Seventeen trials of a minibinder against an outer membrane beta-barrel protein

The surface in question is a broad, mostly greasy patch where the strands of a beta-barrel meet a helix near the protein's start. The target is an outer membrane beta-barrel protein from Chitinophaga terrae, and the sequence used may be only one domain of it. No laboratory measurements went into this account: the structures and the binding outcomes alike are computed.

Target sequence: MKNTTVVKFTLLLSMLTPASQLLAQQSNANVNTIRVTGYAGIMHPIVTFGNDGAKFNFNGAYTGGLVTGINLWKSQRVGFSFETVGIITTGNGTSKMSKLLLHPGLLIGLGNGFTLANRAALETSGRYGVTAVLNKVIVKKKDHSYFIALPIPARFGNNLPSTVGVGFQFGLSF

The strands offer Ile70, Leu72, Phe82, Leu100 and Leu102, and the helix adds Leu11, Met15 and Leu22. Polar spots are scattered around them, including Thr84, Thr124 and the positively charged Lys96. The binder is a 65-residue minibinder, two helices joined by a loop. Its first helix lies along the strands, while its second reaches both the strands and the target's helix.

Starting binder: KKEEKKKKIEKFMKIFYEFFIKFARFLPDDDDDDDKERAKKLVAFFKKQMELQFSIYLKDEEEEE

Computed backbone of the complex, before any changes:
Amino acid sequence: MKNTTVVKFTLLLSMLTPASQLLAQQSNANVNTIRVTGYAGIMHPIVTFGNDGAKFNFNGAYTGGLVTGINLWKSQRVGFSFETVGIITTGNGTSKMSKLLLHPGLLIGLGNGFTLANRAALETSGRYGVTAVLNKVIVKKKDHSYFIALPIPARFGNNLPSTVGVGFQFGLSF
Amino acid sequence: KKEEKKKKIEKFMKIFYEFFIKFARFLPDDDDDDDKERAKKLVAFFKKQMELQFSIYLKDEEEEE
């Protein structure tokens, strides 16, 4: 219980500390410059479909992701995103960061707070693939925004069947 | 071997970081010092979080024995 619990709190505190400094800072980007935003959040896998049917996240153990990213918007329509996800699996009183996900991608602004992200996925597990993500800003504040997202990951390789999943993300952009 | 796996993962993270730095060349370097300073802090934020996640992953891999 000790080391696993400390790891979880350390990750949470580390995300809060840099985020609070960035939230205290605000700038006005003009139309002709790249706008940079950061974000942190939680990715919640719901279900994964493979050759042996559907597997739900809450069946005996829980897996979740600690999401951290940075977006480089060339315009309101097109940007690039760099994201890492620490995948945490917890069960039987222990927690482990079971894999890392490297998630670079292309952002397409759709207006009205919607963004489509098209990501390449590379996992330390040896899996690779793509993830389509529909993101929606649901609360906009002066210095930050809250968002939700629907990731649809497709994964291949590592001598495992191909899979497609559905998840949910909630987070904070700044 | 554990050492070979760790070395492979460190190389993997390094490649991803270098890819990110290449894109960071599109950050503004104009006269607006506030925008430049904010962008630098955001880059530092992402780098620090990525390194922290990597560190925790490697530690958990070592403890899985």
């Amino acid at each position: 219980m000790k080391n696993t619990t400390v790891v979880k709190f350390t990750l949470l505190l580390s995300m809060l500390t840099p985020a609070s400094q960035l939230l205290a800072q605000q700038s006005n980007a003009n139309v002709n410059t790249i706008r940079v935003t950061g974000y942190a959040g939680i990715m919640h896998p719901i279900v994964t479909f493979g050759n042996d049917g559907a597997k739900f996240n809450f069946n005996g153990a829980y897996t979740g992701g600690l999401v951290t990213g940075i977006n480089l918007w060339k315009s309101q329509r097109v940007g690039f995103s760099f994201e890492t996800v620490g995948i945490i699996t917890t069960g039987n009183g222990t927690s482990k960061m079971s894999k890392l996900l490297l998630h670079p991608g292309l952002l397409i602004g759709l207006g009205n707070g919607f963004t489509l992200a098209n990501r390449a996925a590379l996992e330390t597990s040896g899996r690779y693939g793509v993830t389509a993500v529909l993101n929606k800003v649901i609360v906009k504040k002066k210095d930050h925004s809250y968002f939700i997202a629907l990731p649809i990951p497709a994964r291949f390789g590592n001598n495992l069947p191909s899979t497609v999943g559905v998840g949910f993300q909630f987070g904070l952009s700044f | 071997k554990k050492e070979e796996k760790k070395k492979k993962i460190e190389k993997f993270m390094k490649i991803f970081y270098e890819f990110f730095i290449k894109f960071a060349r599109f950050l503004p370097d104009d006269d607006d010092d506030d925008d430049k300073e904010r962008a630098k802090k955001l880059v530092a934020f992402f780098k620090k979080q990525m390194e922290l996640q990597f560190s925790i992953y490697l530690k958990d891999e070592e403890e899985e024995e």

Each trial below edits the current lead, the best design so far by prediction.

1. Suppose someone swapped in F16Y on the first helix and F54V on the second. Would that be an upgrade for binding? Yes, a predicted upgrade, and both edits carry forward. Phe16 sat against the target's Phe82, Thr84, Leu102 and Pro104. Tyr16 keeps most of that contact and adds a hydrogen bond to the backbone of Glu83. Val54 still touches Leu100, as Phe54 did. A plausible reason is that tyrosine stays aromatic while its hydroxyl satisfies a polar spot, though the trial doesn't separate the two edits.

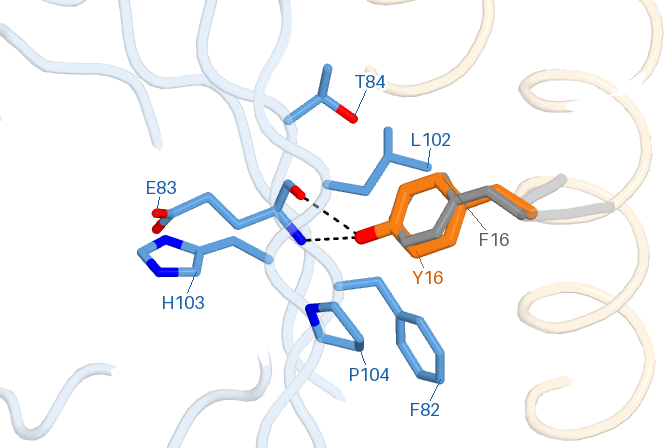
F16Y beside the target's Phe82, Glu83 and Leu102, with the old side chain in gray, the new one in orange and the target's residues in blue. These views use one predicted model apiece and draw its polar contacts as dashes; the text counts only contacts that most of the models share.

2. Relative to the current lead, would D32A in the loop, with L42G and Y57W on the second helix, be expected to raise or lower binding? Lower it, most likely, and by a lot, so the lead stands. Leu42 was nestled among Leu22, Val36, Thr37 and Phe174; Gly42 only grazes Ile70. Trp57 keeps much of Tyr57's packing but trades its hydrogen bond to Thr124 for one to the backbone of Ser98. Asp32 had hardly any contact to lose. The likeliest inference is that glycine, with no side chain, leaves a greasy pocket empty, but the tryptophan may share the blame.

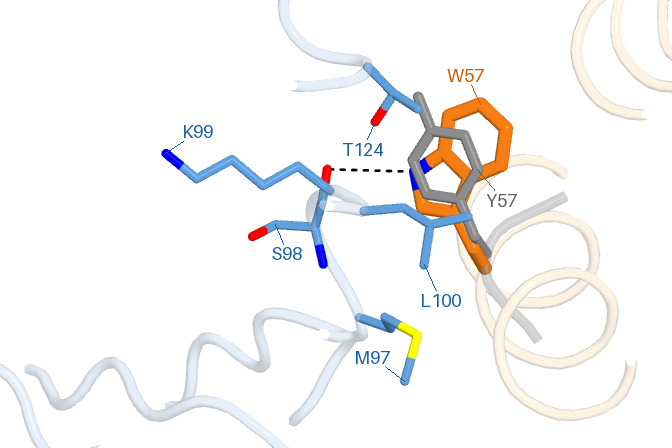
Y57W near the target's Met97, Lys99, Leu100 and Thr124.

3. How would you describe the impact of I9V on the first helix and A39L on the second? Negligible, most likely, so neither edit is kept. Ile9 rested on Thr124, and the shorter Val9 loses that touch. Leu39 stays against Val36, just as Ala39 did, despite its larger size. Both swaps exchange one greasy side chain for another, which probably explains the small effect.

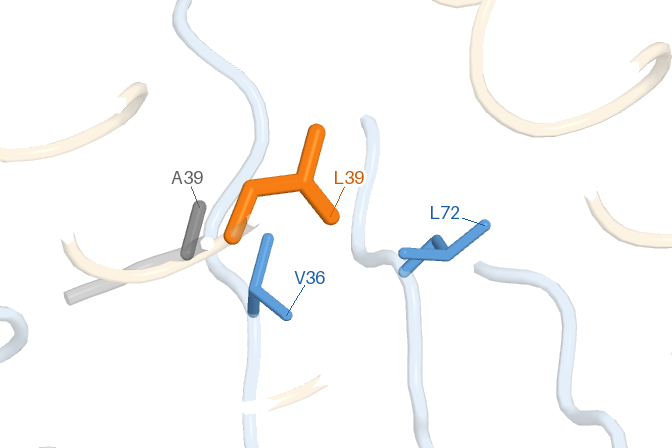
A39L beside the target's Val36 and Leu72.

4. Suppose someone swapped in P28K in the loop, with D35E and Y57P on the second helix. Would that be an upgrade for binding? No, a large predicted downgrade, and the lead is unchanged. Tyr57 packed along Met97 to Leu100 and hydrogen-bonded to Thr124. Pro57 keeps only a backbone-to-backbone hydrogen bond with Met97, and the whole binder shifts in the model. Positions 28 and 35 make only faint contacts before and after. Proline tends to disrupt helices and has no aromatic ring, so Y57P is the likely culprit, though it was not tested alone.

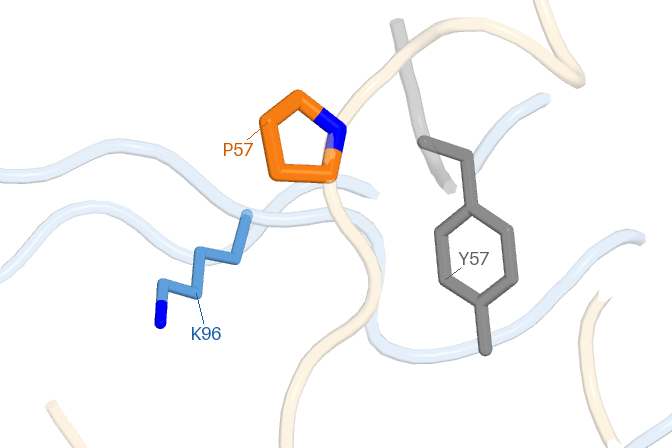
Y57P near the target's Lys96, with the old binder laid onto the new pose.

5. Relative to the current lead, would F12M and F20L, both on the first helix, be expected to raise or lower binding? Raise it, most likely, and both edits join the lead. Met12 keeps Phe12's contact with Leu102 but gives up Leu122. Leu20 still covers Ile70, Leu72 and Phe82, the same three residues Phe20 touched. Perhaps these flexible, greasy side chains suit the strands as well as bulky rings do, but the contacts don't fully explain the gain.

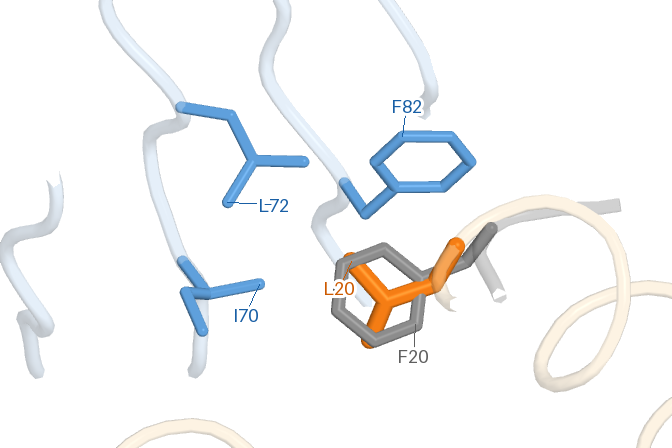
F20L over the target's Ile70, Leu72 and Phe82.

6. How would you describe the impact of Q49K and Y57E, both on the second helix? Strongly negative, most likely, so the lead stays put. Lys49 keeps Gln49's contacts with Met15 and Thr68. Glu57 still reaches Lys99, Leu100 and Thr124, and even keeps the hydrogen bond to Thr124, but it loses Met97 and Ser98. The probable cost is a charged side chain replacing an aromatic one over a partly greasy surface.

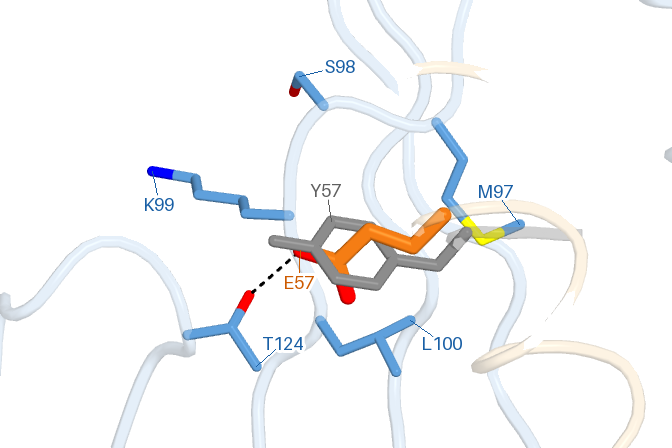
Y57E near the target's Met97, Ser98, Lys99, Leu100 and Thr124.

7. Suppose someone swapped in Q53L, I56T and D60S along the second helix. Would that be an upgrade for binding? No, more of a wash by prediction, and the edits are dropped. Gln53 hydrogen-bonded to the backbone of Leu66; Leu53 gives that up but packs against Thr84 and Val85. Thr56 holds on to Met97, as Ile56 did. Ser60 keeps the hydrogen bond to Met97's backbone but loses Asp60's salt bridge with Lys8. New greasy contact may be offsetting the lost polar ones.

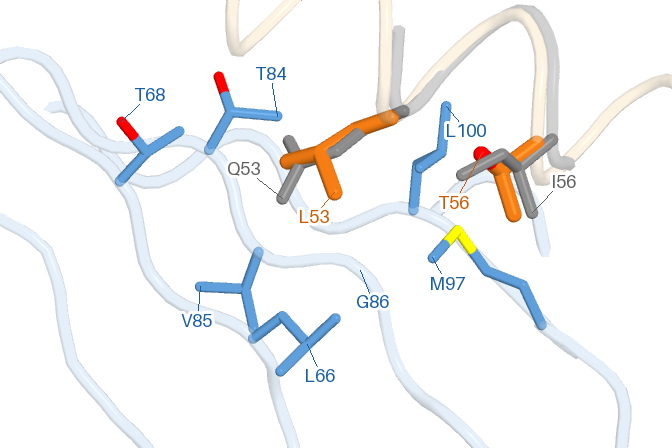
Q53L and I56T near the target's Leu66, Thr84, Val85 and Met97.

8. Relative to the current lead, would D30E in the loop, with D35P and Y57W on the second helix, be expected to raise or lower binding? Lower it, most likely, and sharply; nothing is carried forward. Trp57 still packs on Met97, Lys99, Leu100 and Thr124, but Tyr57's hydrogen bond to Thr124 is gone. Position 30 touches nothing either way, and Asp35 had only a faint contact with Thr33. The missing hydroxyl may matter, and so may a proline in the helix; the trial can't divide the loss between them.

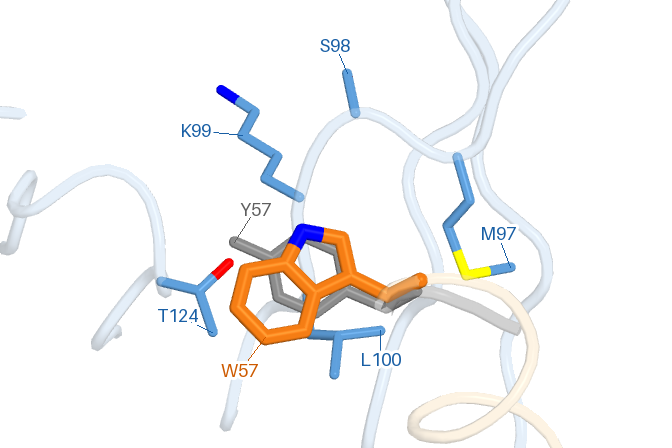
Y57W near the target's Met97, Lys99, Leu100 and Thr124, with the old binder laid onto the new pose.

9. How would you describe the impact of L27N in the loop and L42T on the second helix? Negative, most likely, so the lead holds. Leu27 covered Leu72, while Asn27 makes no lasting contact. Leu42 filled the space between Leu22, Val36, Thr37 and Phe174; Thr42 reaches only Val36 and Ile70. Both edits put smaller or more polar side chains where the target is largely greasy, which is the likely reason.

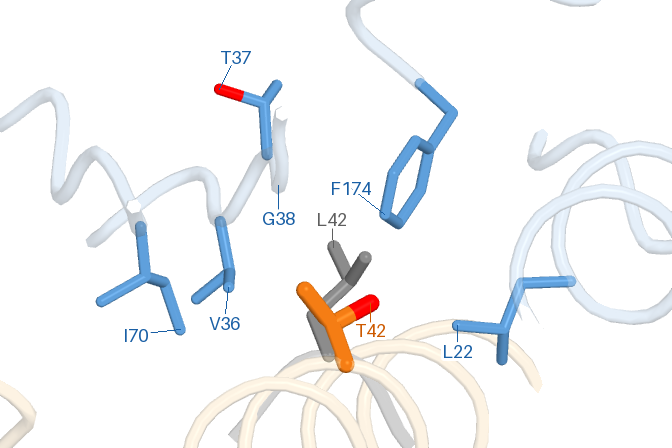
L42T among the target's Leu22, Val36, Thr37, Ile70 and Phe174.

10. Suppose someone swapped in R38D and K41L on the second helix, and E64D near the binder's tail. Would that be an upgrade for binding? No, a predicted downgrade, and none of it is kept. Arg38 hydrogen-bonded to the backbones of Val36 and Phe174, and Lys41 to Gln25. Asp38 and Leu41 make no lasting contact at all. Asp64 gains a salt bridge with Lys96, but Asp60 and Glu61 lose theirs with Lys8 and Lys96. The long, polar side chains at 38 and 41 were probably useful, though their shares are unknown.

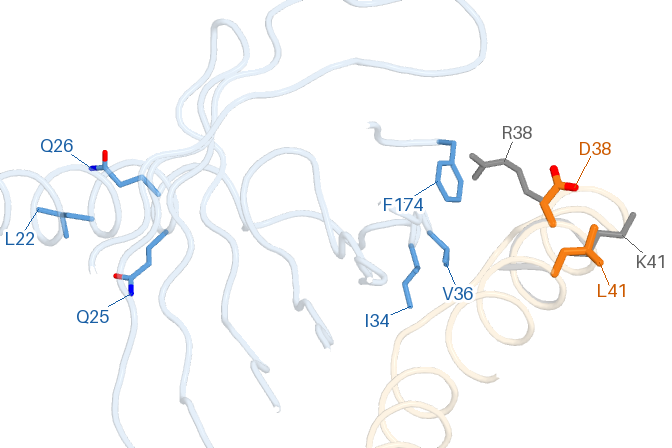
R38D and K41L near the target's Leu22, Gln25, Val36 and Phe174.

11. Relative to the current lead, would R38I and Y57W, both on the second helix, be expected to raise or lower binding? Lower it, most likely, and the lead remains. Ile38 merely brushes Gln26, Ala29 and Ile34, losing both of Arg38's backbone hydrogen bonds. Trp57 again packs well but drops the hydrogen bond to Thr124. Neither replacement can make the lost hydrogen bond through its side chain in this model, which probably accounts for the result.

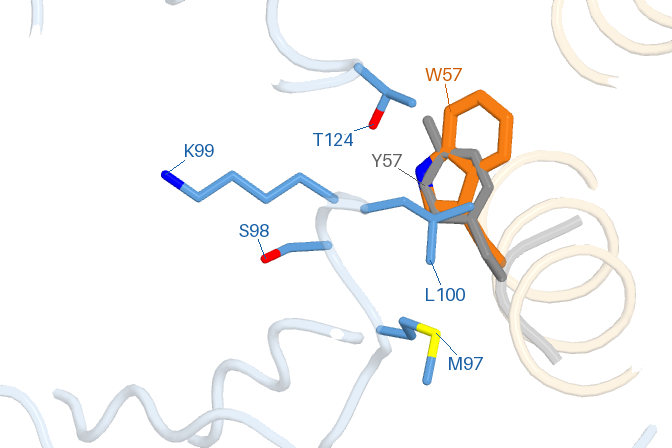
Y57W near the target's Met97, Ser98, Lys99, Leu100 and Thr124.

12. How would you describe the impact of P28L in the loop and I56V on the second helix? Negligible, most likely, so the lead is untouched. Leu28 stays on Arg35 and adds Val36. Val56 stays on Met97 and adds Val7. Elsewhere, Glu61 loses its salt bridge with Lys96. These are modest changes between greasy side chains, and the small gains and losses may simply cancel.

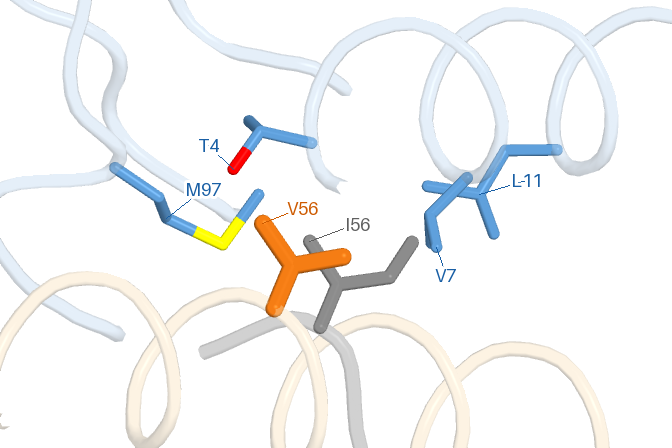
I56V near the target's Val7, Leu11 and Met97.

13. Suppose someone swapped in R38K and F46I on the second helix. Would that be an upgrade for binding? No, a predicted downgrade, and both edits are set aside. Lys38 keeps the positive charge but rests on Gln26, without Arg38's hydrogen bonds to the backbones of Val36 and Phe174. Ile46 still covers Thr68, Gly69 and Ile70 and gains Gly38, but loses Phe82 and Glu83. The smaller, non-aromatic side chain may cover less of the strands, and charge alone doesn't seem to replace arginine.

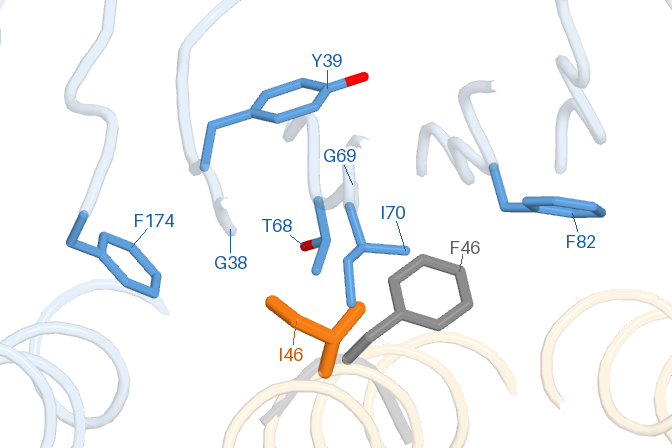
F46I near the target's Gly38, Thr68, Ile70 and Phe82.

14. Relative to the current lead, would K5H on the first helix, with M50T and E61R on the second, be expected to raise or lower binding? Raise it, most likely, and all three edits carry forward. His5, like Lys5, touches nothing. Thr50 hydrogen-bonds to Thr84, which Met50 only grazed. Arg61 swaps Glu61's salt bridge with Lys96 for hydrogen bonds to the backbones of Met97 and Ser98, while Glu63 picks up a salt bridge with Lys96. The added polar pairings probably help, but no single edit can claim the credit.

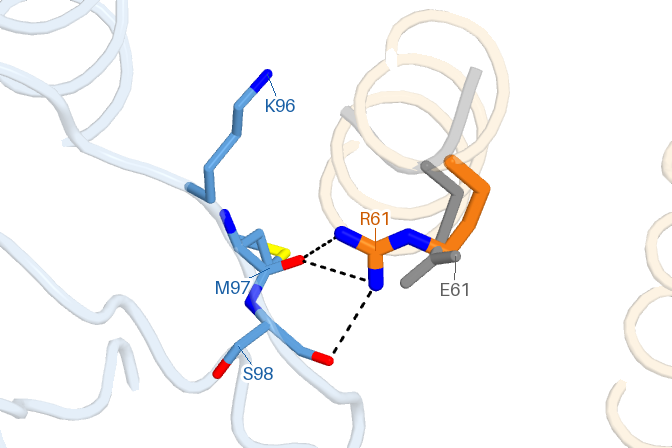
E61R near the target's Lys96, Met97 and Ser98.

15. How would you describe the impact of L20F on the first helix and Y57K on the second? Strongly negative, most likely, so the lead survives. Phe20 keeps Ile70 and Phe82 and regains Leu72. Lys57 runs along Met97 to Leu100 but loses Thr124 entirely, hydrogen bond included. Since position 20 gains contact, the loss more likely lies at 57, where a flexible charged chain replaces an aromatic ring.

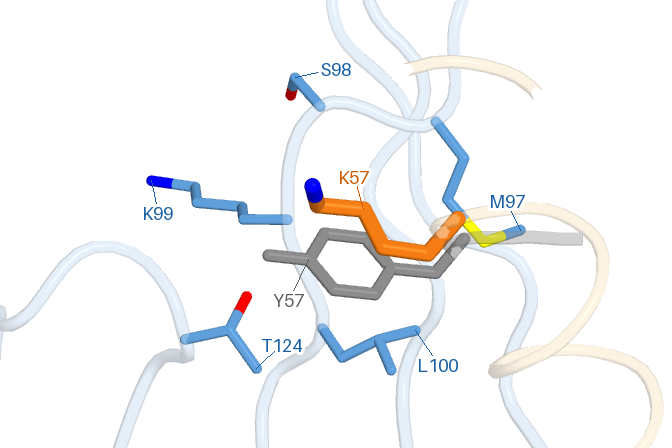
Y57K near the target's Met97, Ser98, Lys99, Leu100 and Thr124.

16. Suppose someone swapped in F45W and Q53F on the second helix. Would that be an upgrade for binding? No, more of a wash by prediction, and neither is adopted. Trp45 holds Pro18, Leu22 and Phe174, exchanging Thr68 for Gly38. Phe53 loses the hydrogen bond to Leu66's backbone but spreads over Met15, Leu66, Thr68, Thr84, Val85, Gly86 and Met97. The extra aromatic contact may only pay back the lost polar one.

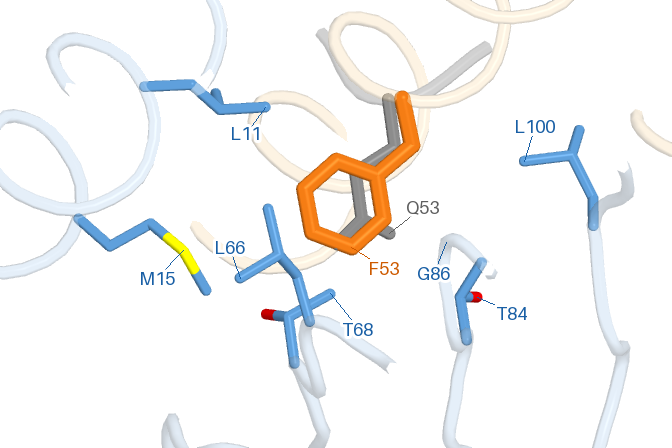
Q53F near the target's Met15, Leu66, Thr68, Thr84 and Gly86.

17. Relative to the current lead, would Y16Q on the first helix, with R38V and Q53A on the second, be expected to raise or lower binding? Lower it, most likely, so the lead stays as it was. Tyr16 packed on Phe82, Leu102 and Pro104 and hydrogen-bonded to the backbones of Glu83 and His103. Gln16 keeps Leu102 and gains a hydrogen bond to Thr84. Val38 and Ala53 lose their predecessors' backbone hydrogen bonds and barely reach the target. All three sites lose contact, so the drop is probably shared.

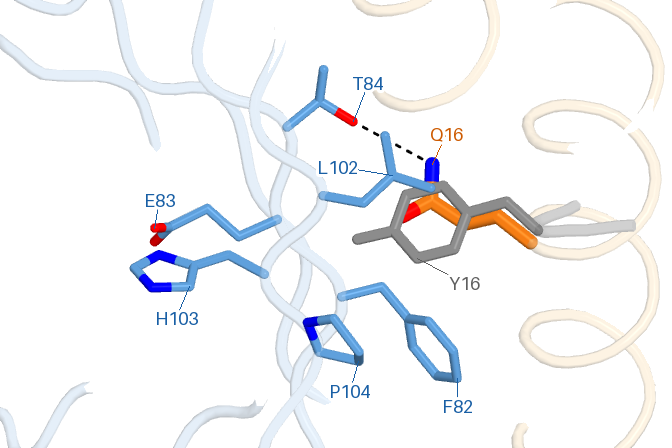
Y16Q near the target's Phe82, Glu83, Thr84, Leu102 and His103.

The best design overall is therefore the lead from trial 14, predicted to bind far better than the start. It carries K5H, F12M, F16Y, F20L, M50T, F54V and E61R.

Final binder: KKEEHKKKIEKMMKIYYEFLIKFARFLPDDDDDDDKERAKKLVAFFKKQTELQVSIYLKDREEEE

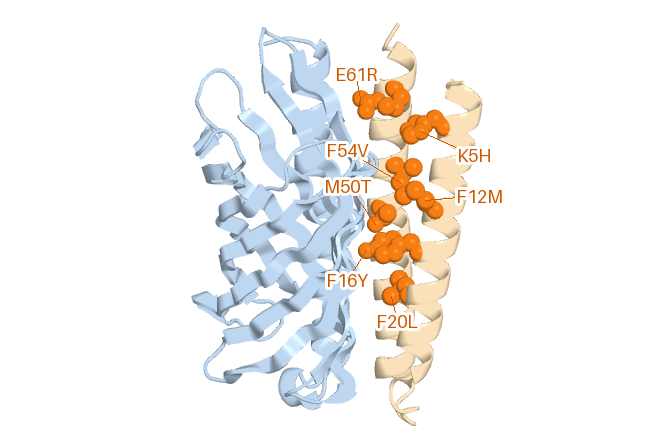
The whole final complex, with the target in pale blue, the binder in pale orange and the side chains that differ from the start as orange spheres.

What does this target want from a binder? The predictions favor a greasy core with well-placed polar contacts around it. On the first helix, they favor flexible greasy side chains at 12 and 20, and at 16 an aromatic one that can also hydrogen-bond.

On the second helix, Tyr57 looks the hardest to replace. Tryptophan, proline, glutamate and lysine all came with predicted losses, usually large, though always alongside other edits. The tyrosine pairs an aromatic ring with a hydrogen bond to Thr124, and no replacement kept both. Arg38 follows the same pattern: aspartate, isoleucine, lysine and valine all lost its backbone hydrogen bonds, and each came with a predicted drop. Position 42 seems to want a full-sized greasy side chain, since glycine and threonine both accompanied losses. Phe46 is probably best left aromatic, on thinner evidence.

Other positions look more forgiving. Position 53 tolerated leucine and phenylalanine, and 56 accepted threonine and valine, without a clear predicted change. Near Thr84 and Lys96, the predictions favor threonine at 50 and arginine at 61, though those edits arrived together. What to avoid, then, is emptying the pocket around 42, putting charge or proline at 57, or trading Arg38 for something that can't hold the same backbone.